# A nanobody against the strand face of ribosomal protein bS16

A phenylalanine on one strand of the target lay among aromatic side chains from all three binding loops of the starting nanobody. The target was small ribosomal subunit protein bS16 from the Patescibacteria group. None of these binders was made or assayed, and all structures and binding effects were predictions.

Target sequence: MLVIKLHRVGVRRKTFYRIVVVDKKVKKGGKNLDILGFWQPSKDYKKIDTTKVKSWQAQGAKLSKGVTALISQLHK

Starting nanobody: QVQLQESGGGLVQPGGSLRLSCAASGSTSSIYVMGWYRQVPGKERELVATIFRDGNAFFADSARGRFTISRGNAKNTVYLQMNNLKPEDTAVYYCWSLYYSGGFTETWGQGTQVTVSS

Predicted structure:
Amino acid sequence: MLVIKLHRVGVRRKTFYRIVVVDKKVKKGGKNLDILGFWQPSKDYKKIDTTKVKSWQAQGAKLSKGVTALISQLHK
Amino acid sequence: QVQLQESGGGLVQPGGSLRLSCAASGSTSSIYVMGWYRQVPGKERELVATIFRDGNAFFADSARGRFTISRGNAKNTVYLQMNNLKPEDTAVYYCWSLYYSGGFTETWGQGTQVTVSS
């Protein structure tokens, strides 16, 4: 199952996220199939490749709740 | 279109220190973040530390408090200072960057071995 999710980097009070595509059926290596951007919550700084997001969704990728919320903020 | 060149690995005793260097070349103005991953044979690469172009740095739990990450002059070189090294820190360390060129692209260095052994 392909998922587009937020991958947390850092500790509780100092984090940023990578927006990654993973296959949950393949657990070895923890390899990301693609990287679609990043988000620094503390600075409200984000860059997301929405074209790639849509391309992966067309291939059956599911968005996590976190990614869905983040994308909804891009044009608001 | 970004190339990464690592150096500084080696053998060190527990409690010792090493400083890794990574120099970026090519389209370096398009880099958003640089950092370091490490990999133990048979396991996944794991993120260690990253630094954004403005100097904002982030660390994995395993590195917090023991490692620091910094940028050199010109901002195209990144250093990982590793202190109080433990045998668990033994791995191949890869420089990593995320840059934008028609889409987000990851680039990896060739890796440098760090061995912590008495």
């Amino acid at each position: 199952m392909l998922v587009i999710k937020l991958h947390r980097v850092g500790v509780r009070r100092k984090t940023f996220y990578r927006i990654v595509v993973v296959d949950k059926k393949v657990k070895k290596g923890g390899k990301n199939l693609d990287i679609l951007g990043f988000w620094q919550p503390s600075k409200d700084y984000k860059k997301i490749d929405t074209t790639k997001v849509k391309s992966w969704q067309a291939q059956g990728a599911k968005l996590s709740k976190g990614v869905t919320a983040l994308i909804s903020q891009l044009h608001k | 279109q970004v190339q990464l060149q690592e150096s500084g690995g080696g053998l060190v005793q527990p409690g010792g220190s090493l400083r890794l260097s990574c120099a970026a070349s090519g389209s370096t103005s398009s880099i958003y973040v640089m950092g370091w991953y490490r990999q133990v044979p048979g396991k996944e690469r794991e993120l260690v530390a990253t630094i954004f172009r403005d100097g904002n740095a982030f660390f994995a739990d395993s590195a917090r408090g023991r490692f620091t990450i910094s940028r050199g002059n010109a901002k195209n070189t990144v250093y990982l200072q590793m202190n109080n090294l433990k045998p668990e820190d033994t791995a191949v360390y890869y420089c990593w960057s995320l840059y934008y060129s028609g889409g987000f692209t990851e680039t990896w260095g060739q890796g440098t071995q760090v061995t912590v052994s008495s």

Numbering runs sequentially along each chain, without an antibody scheme. Each step mutated the parent, meaning the best design so far, and was compared with it.

## CDR1 and CDR3 around target Phe38

Step 1 made Y32T in CDR1, where the tyrosine had rested against target Phe38 and Lys47. The variant ranked far lower and had no reliable pose. Threonine was probably too short to replace the ring.

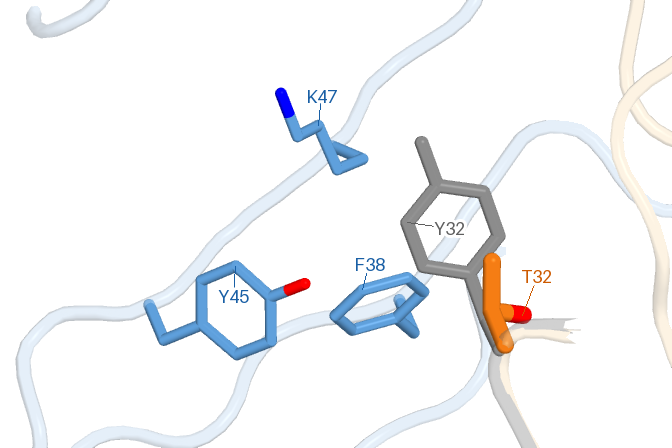
Y32T near target Phe38 and Lys47, overlaid on the parent's pose, with the old side chain gray, the new one orange and target residues blue. These views use one predicted model apiece and draw its polar contacts as dashes; the text follows the consensus of the predictions, so the two can differ.

Step 2 combined Y32S, at the same tyrosine, with L98F in CDR3, whose leucine had touched target Ile35. Predicted affinity was far lower. No dependable complex emerged, and the two effects could not be separated.

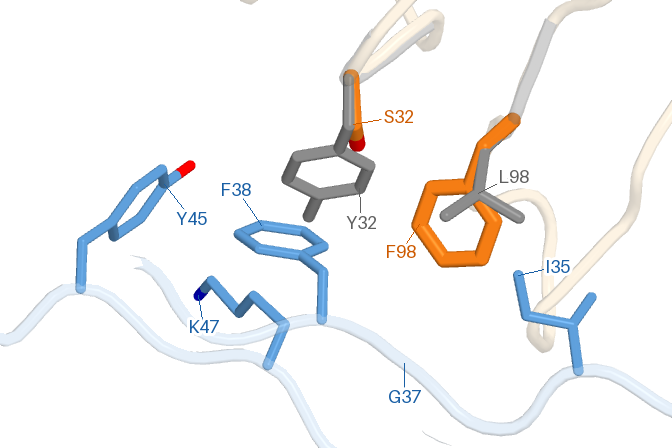
Y32S and L98F on the parent's pose, near target Ile35, Phe38 and Lys47.

## CDR2 along target Lys14 to Phe16

Step 3 introduced N56S and F58M in CDR2. Asn56 had hydrogen-bonded to target Lys14 and Gln40, while Phe58 had covered target Lys14, Thr15, Phe16 and Gln40. The pair ranked far lower, with its placement uncertain. Serine's shorter reach, the missing ring or both could have been responsible.

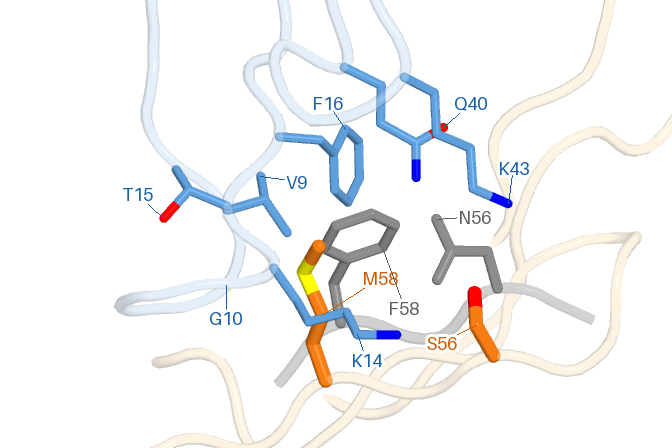
N56S and F58M beside target Lys14, Phe16 and Gln40.

In step 4, F58N alone replaced that ring. Predicted affinity was again far lower, and the pose was unresolved. A small polar amide presumably could not supply the same broad packing surface.

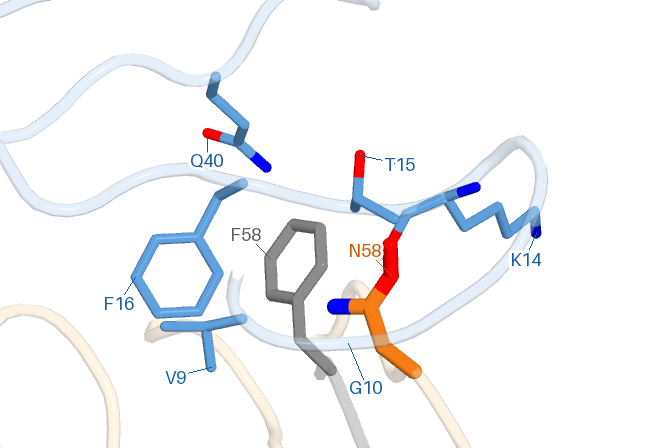
F58N beside target Lys14, Thr15, Phe16 and Gln40.

Step 5 tried A57Y, where alanine had formed a backbone hydrogen bond with target Lys14. This design ranked far lower. With no trustworthy pose, crowding by the bulky tyrosine remained only a possible explanation.

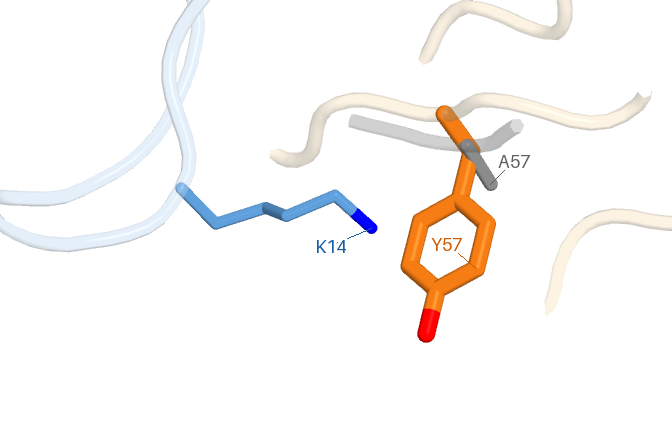
A57Y on the parent's pose, next to target Lys14.

## The three loops across the strand face

Step 6 paired Y32S with A57R, changing the residues that had met target Phe38 and Lys47, and target Lys14, respectively. Predicted affinity fell far below the parent's, and no clear pose was found. Losing the ring may have sufficed, though arginine could also have been repelled by the target's Lys14.

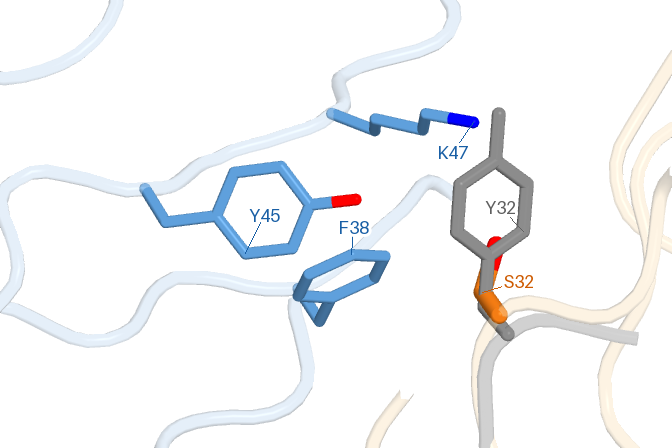
Y32S facing target Phe38, Tyr45 and Lys47.

Step 7, L98N, replaced the CDR3 leucine that lay against target Ile35. It ranked far lower and could not be placed reliably. The likely cost was putting a polar amide beside a hydrophobic side chain.

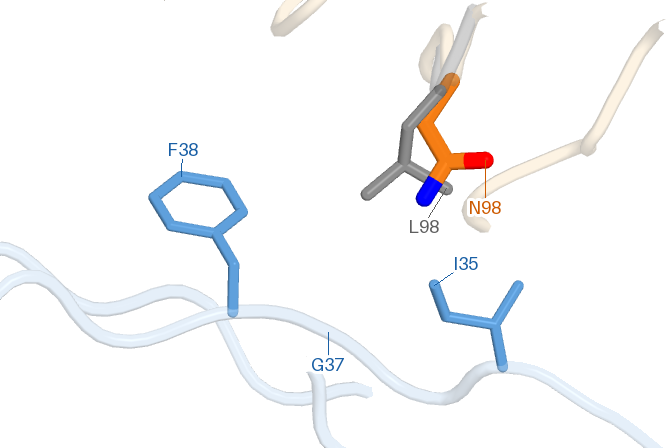
L98N on the parent's pose, near target Ile35 and Phe38.

Step 8 brought Y32V to the position contacting target Phe38 and Lys47. The variant ranked lower, also without a settled pose. The drop was milder than with threonine, suggesting that a nonpolar group helped but could not stand in for the ring.

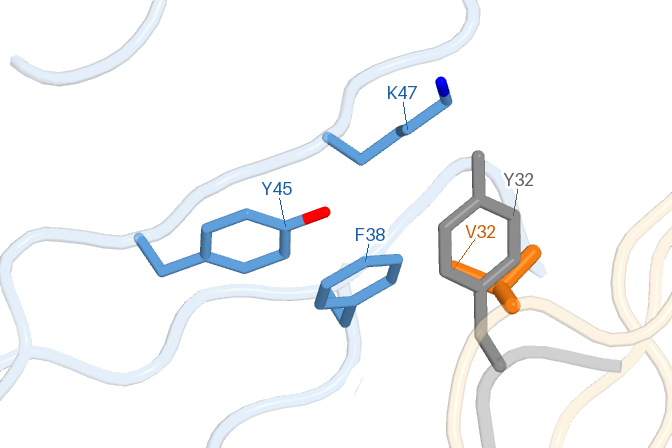
Y32V facing target Phe38, Tyr45 and Lys47.

Step 9 joined D54N and F58I in CDR2. Asp54 had formed a salt bridge with target Lys43, and Phe58 had lain along the target's Lys14 to Phe16 strand. Predicted affinity was far lower, and the geometry was uncertain. Either the lost charge or the lost ring could have mattered.

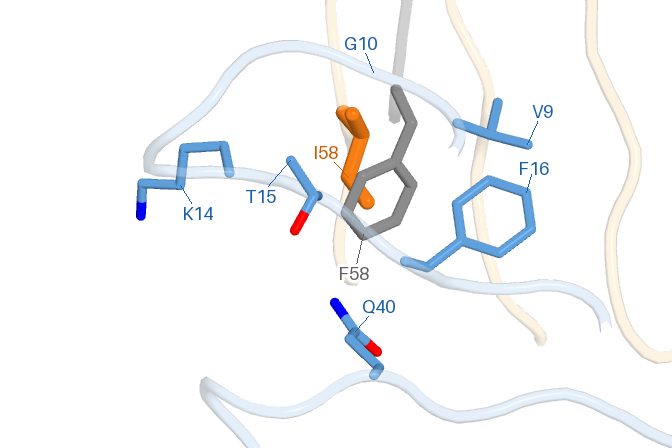
F58I near target Lys14, Phe16 and Gln40.

Step 10 made V33I in CDR1, where valine had no consistent contact with the target. The design ranked higher and became the parent. Ile33 reached target Phe16 and Phe38, and binder Phe52 gained contact with target Tyr45. The extra carbon probably filled space beside the target's rings while keeping valine's branched shape.

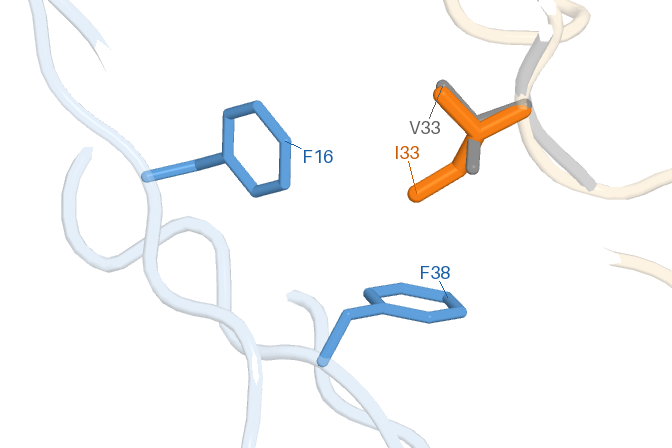
V33I beside target Phe16 and Phe38.

## CDR2 and the CDR3 edge near target Lys47

Step 11 combined A57D with F104L. In this parent Ala57 only grazed target Lys14, while Phe104 in CDR3 lay over target Leu36, Gly37, Phe38 and Lys47. Predicted affinity was higher, and both mutations were kept.

Asp57 made a salt bridge and a backbone hydrogen bond with target Lys14. Leu104 touched target Gly37, Lys47 and Asp49, with backbone hydrogen bonds to Asp49 and Lys52. Binder Leu98 also reached target Phe38, while binder Ile33 lost target Phe16. Charge pairing, a better-seated CDR3 or both may have produced the gain.

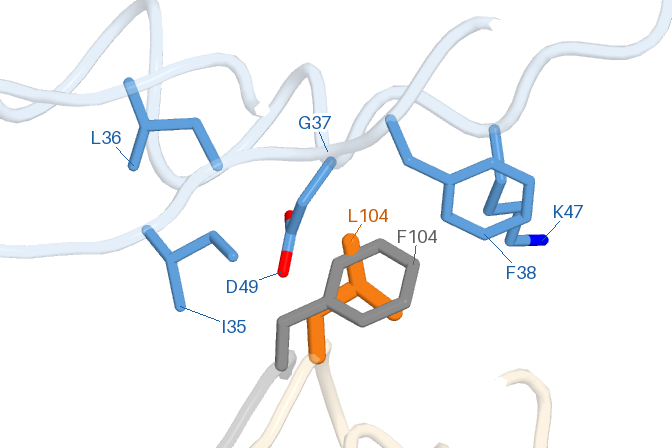
F104L among target Gly37, Phe38, Lys47 and Asp49.

Step 12 made F52Y and D54S in CDR2. Phe52 had nestled among target Phe16, Phe38, Gln40 and Tyr45, and Asp54 had paired with target Lys43. The variant ranked far lower and lacked a credible pose. A hydroxyl may have fitted poorly among the rings, but the charge was removed at the same time.

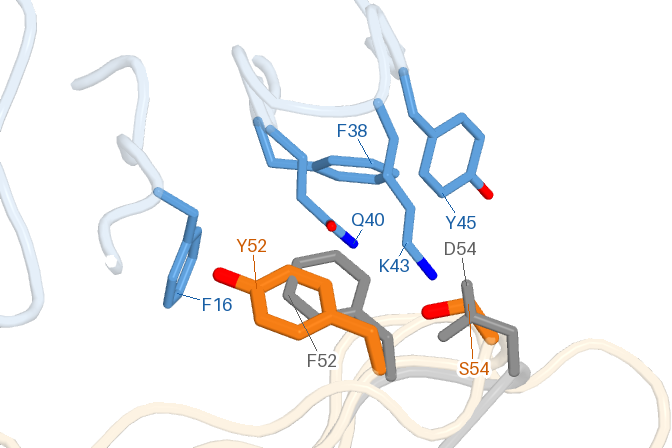
F52Y and D54S on the parent's pose, near target Phe16, Phe38 and Lys43.

Step 13 introduced T50V and L104M. Thr50 in CDR2 had touched target Phe16, and Leu104 had met target Gly37, Lys47, Asp49 and Lys52. This pair ranked higher and was carried forward.

Val50 stayed against target Phe16, and Met104 kept the leucine's contacts while adding target Leu36. Binder Phe52 lost target Tyr45, and binder Leu98 lost target Phe38. Valine plausibly suited an aromatic neighbor better than threonine did, and flexible methionine could reach farther, but neither was tried alone.

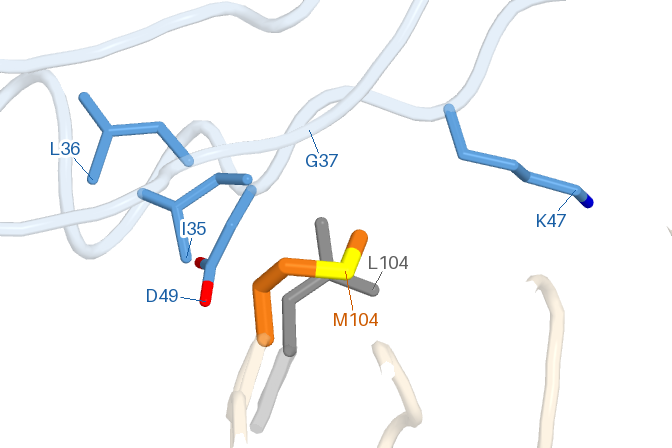
L104M among target Leu36, Gly37, Lys47 and Asp49.

## CDR2 between target Lys14 and Lys43

Step 14 applied F58N to the new parent, whose Phe58 still covered target Lys14, Thr15, Phe16 and Gln40. Predicted affinity was far lower. Asn58 hydrogen-bonded to the backbone of target Lys14 and touched Phe16, but binder Asp54 lost its salt bridge. The new bond apparently could not repay the lost packing.

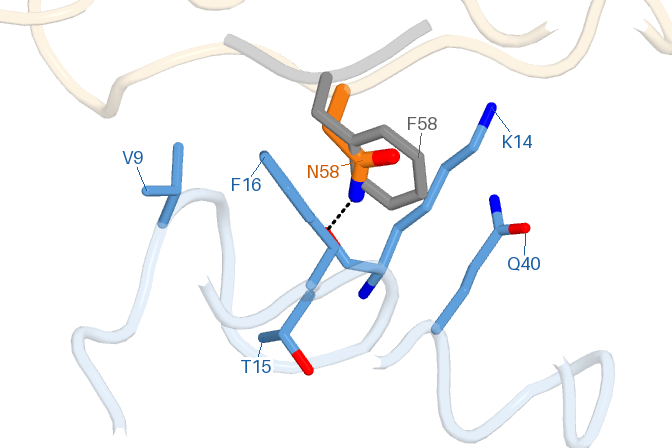
F58N against target Lys14, Thr15, Phe16 and Gln40.

Step 15 coupled the same F58N with N56D, where Asn56 had hydrogen-bonded to target Lys14 and Gln40 and touched Lys43. The design ranked lower, though less severely than with F58N alone. Asp56 formed salt bridges to both lysines and kept the Gln40 bond, while Asn58 behaved as before. The added charge seemed to offset part of the ring's loss.

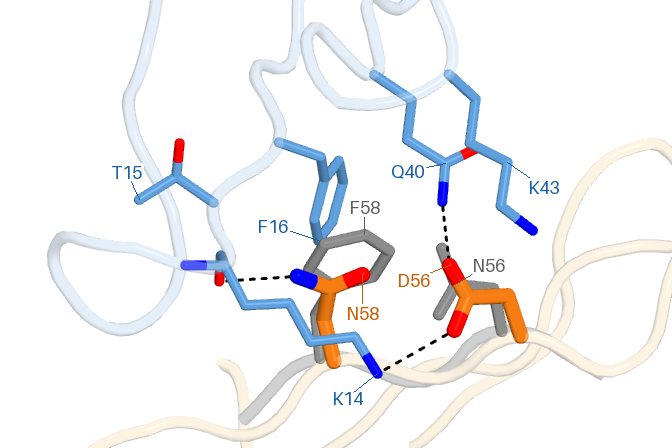
N56D and F58N near target Lys14, Phe16, Gln40 and Lys43.

In step 16, D54P replaced the aspartate paired with target Lys43. Predicted affinity was lower. Pro54 met target Tyr45 and packing increased elsewhere, but the salt bridge was gone, and binder Asn56 and Asp57 lost their bonds to target Lys14. Proline may have reshaped the loop as well as removing a charge.

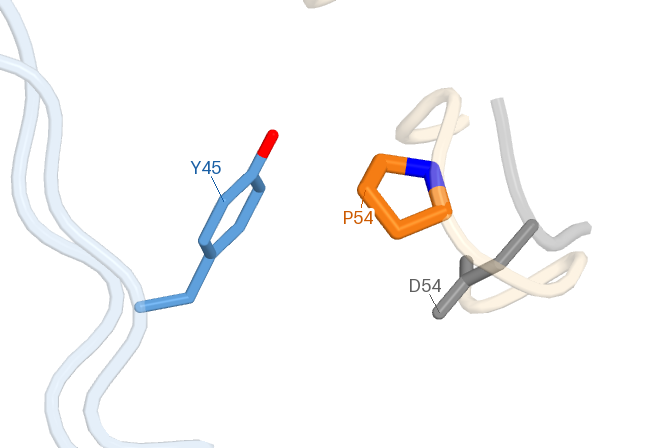
D54P beside target Tyr45, with the parent overlaid on the new pose.

Step 17 combined D54P with D57T, replacing the aspartates paired with target Lys43 and Lys14. It ranked lower than the parent. Pro54 again met target Tyr45, while Thr57 only brushed target Gln40 and binder Asn56 lost its bond to target Lys14. Poorer charge complementarity was a likely cause.

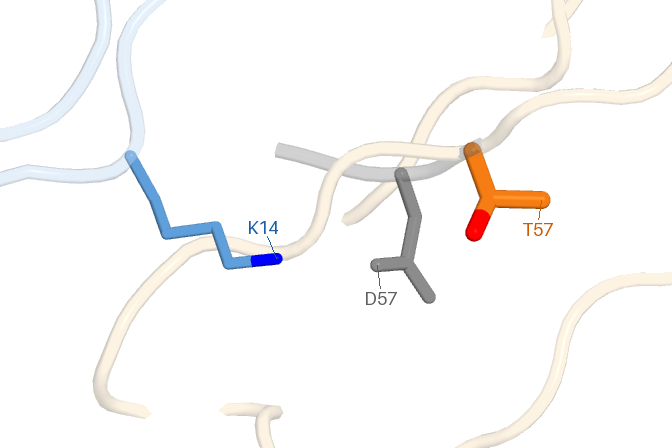
D57T next to target Lys14.

## The whole interface

The best design came from step 13 and carried V33I, T50V, A57D and F104M relative to the start. It ranked far higher than the starting nanobody, although confidence in its predicted interface was moderate.

Final nanobody: QVQLQESGGGLVQPGGSLRLSCAASGSTSSIYIMGWYRQVPGKERELVAVIFRDGNDFFADSARGRFTISRGNAKNTVYLQMNNLKPEDTAVYYCWSLYYSGGMTETWGQGTQVTVSS

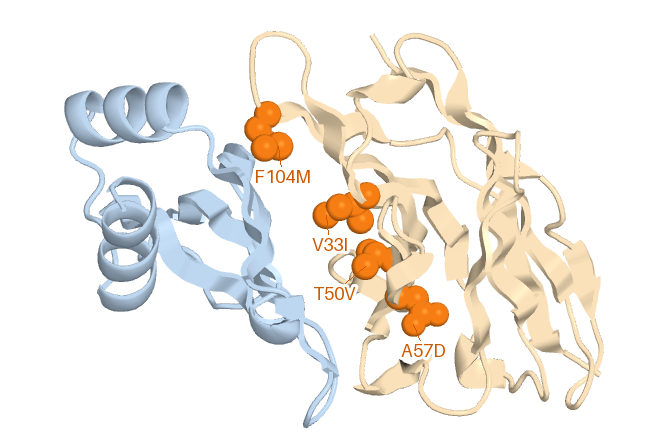
The final complex, with the target pale blue, the binder pale orange and side chains that differ from the start as orange spheres.

The predictions favored a nonpolar center with acidic residues beside it. Aromatic rings at binder positions 32, 52 and 58 covered the region around target Phe16 and Phe38, supported by aliphatic Ile33 and Leu98. Val50 and a flexible Met104 were favored as a pair. Binder Asp54 and Asp57 matched target Lys43 and Lys14, with binder Asn56 hydrogen-bonding between them.

The predictions disfavored smaller replacements for binder Tyr32, nonaromatic residues at 58, a polar amide at 98, tyrosine at 57 and every variant that gave up Asp54.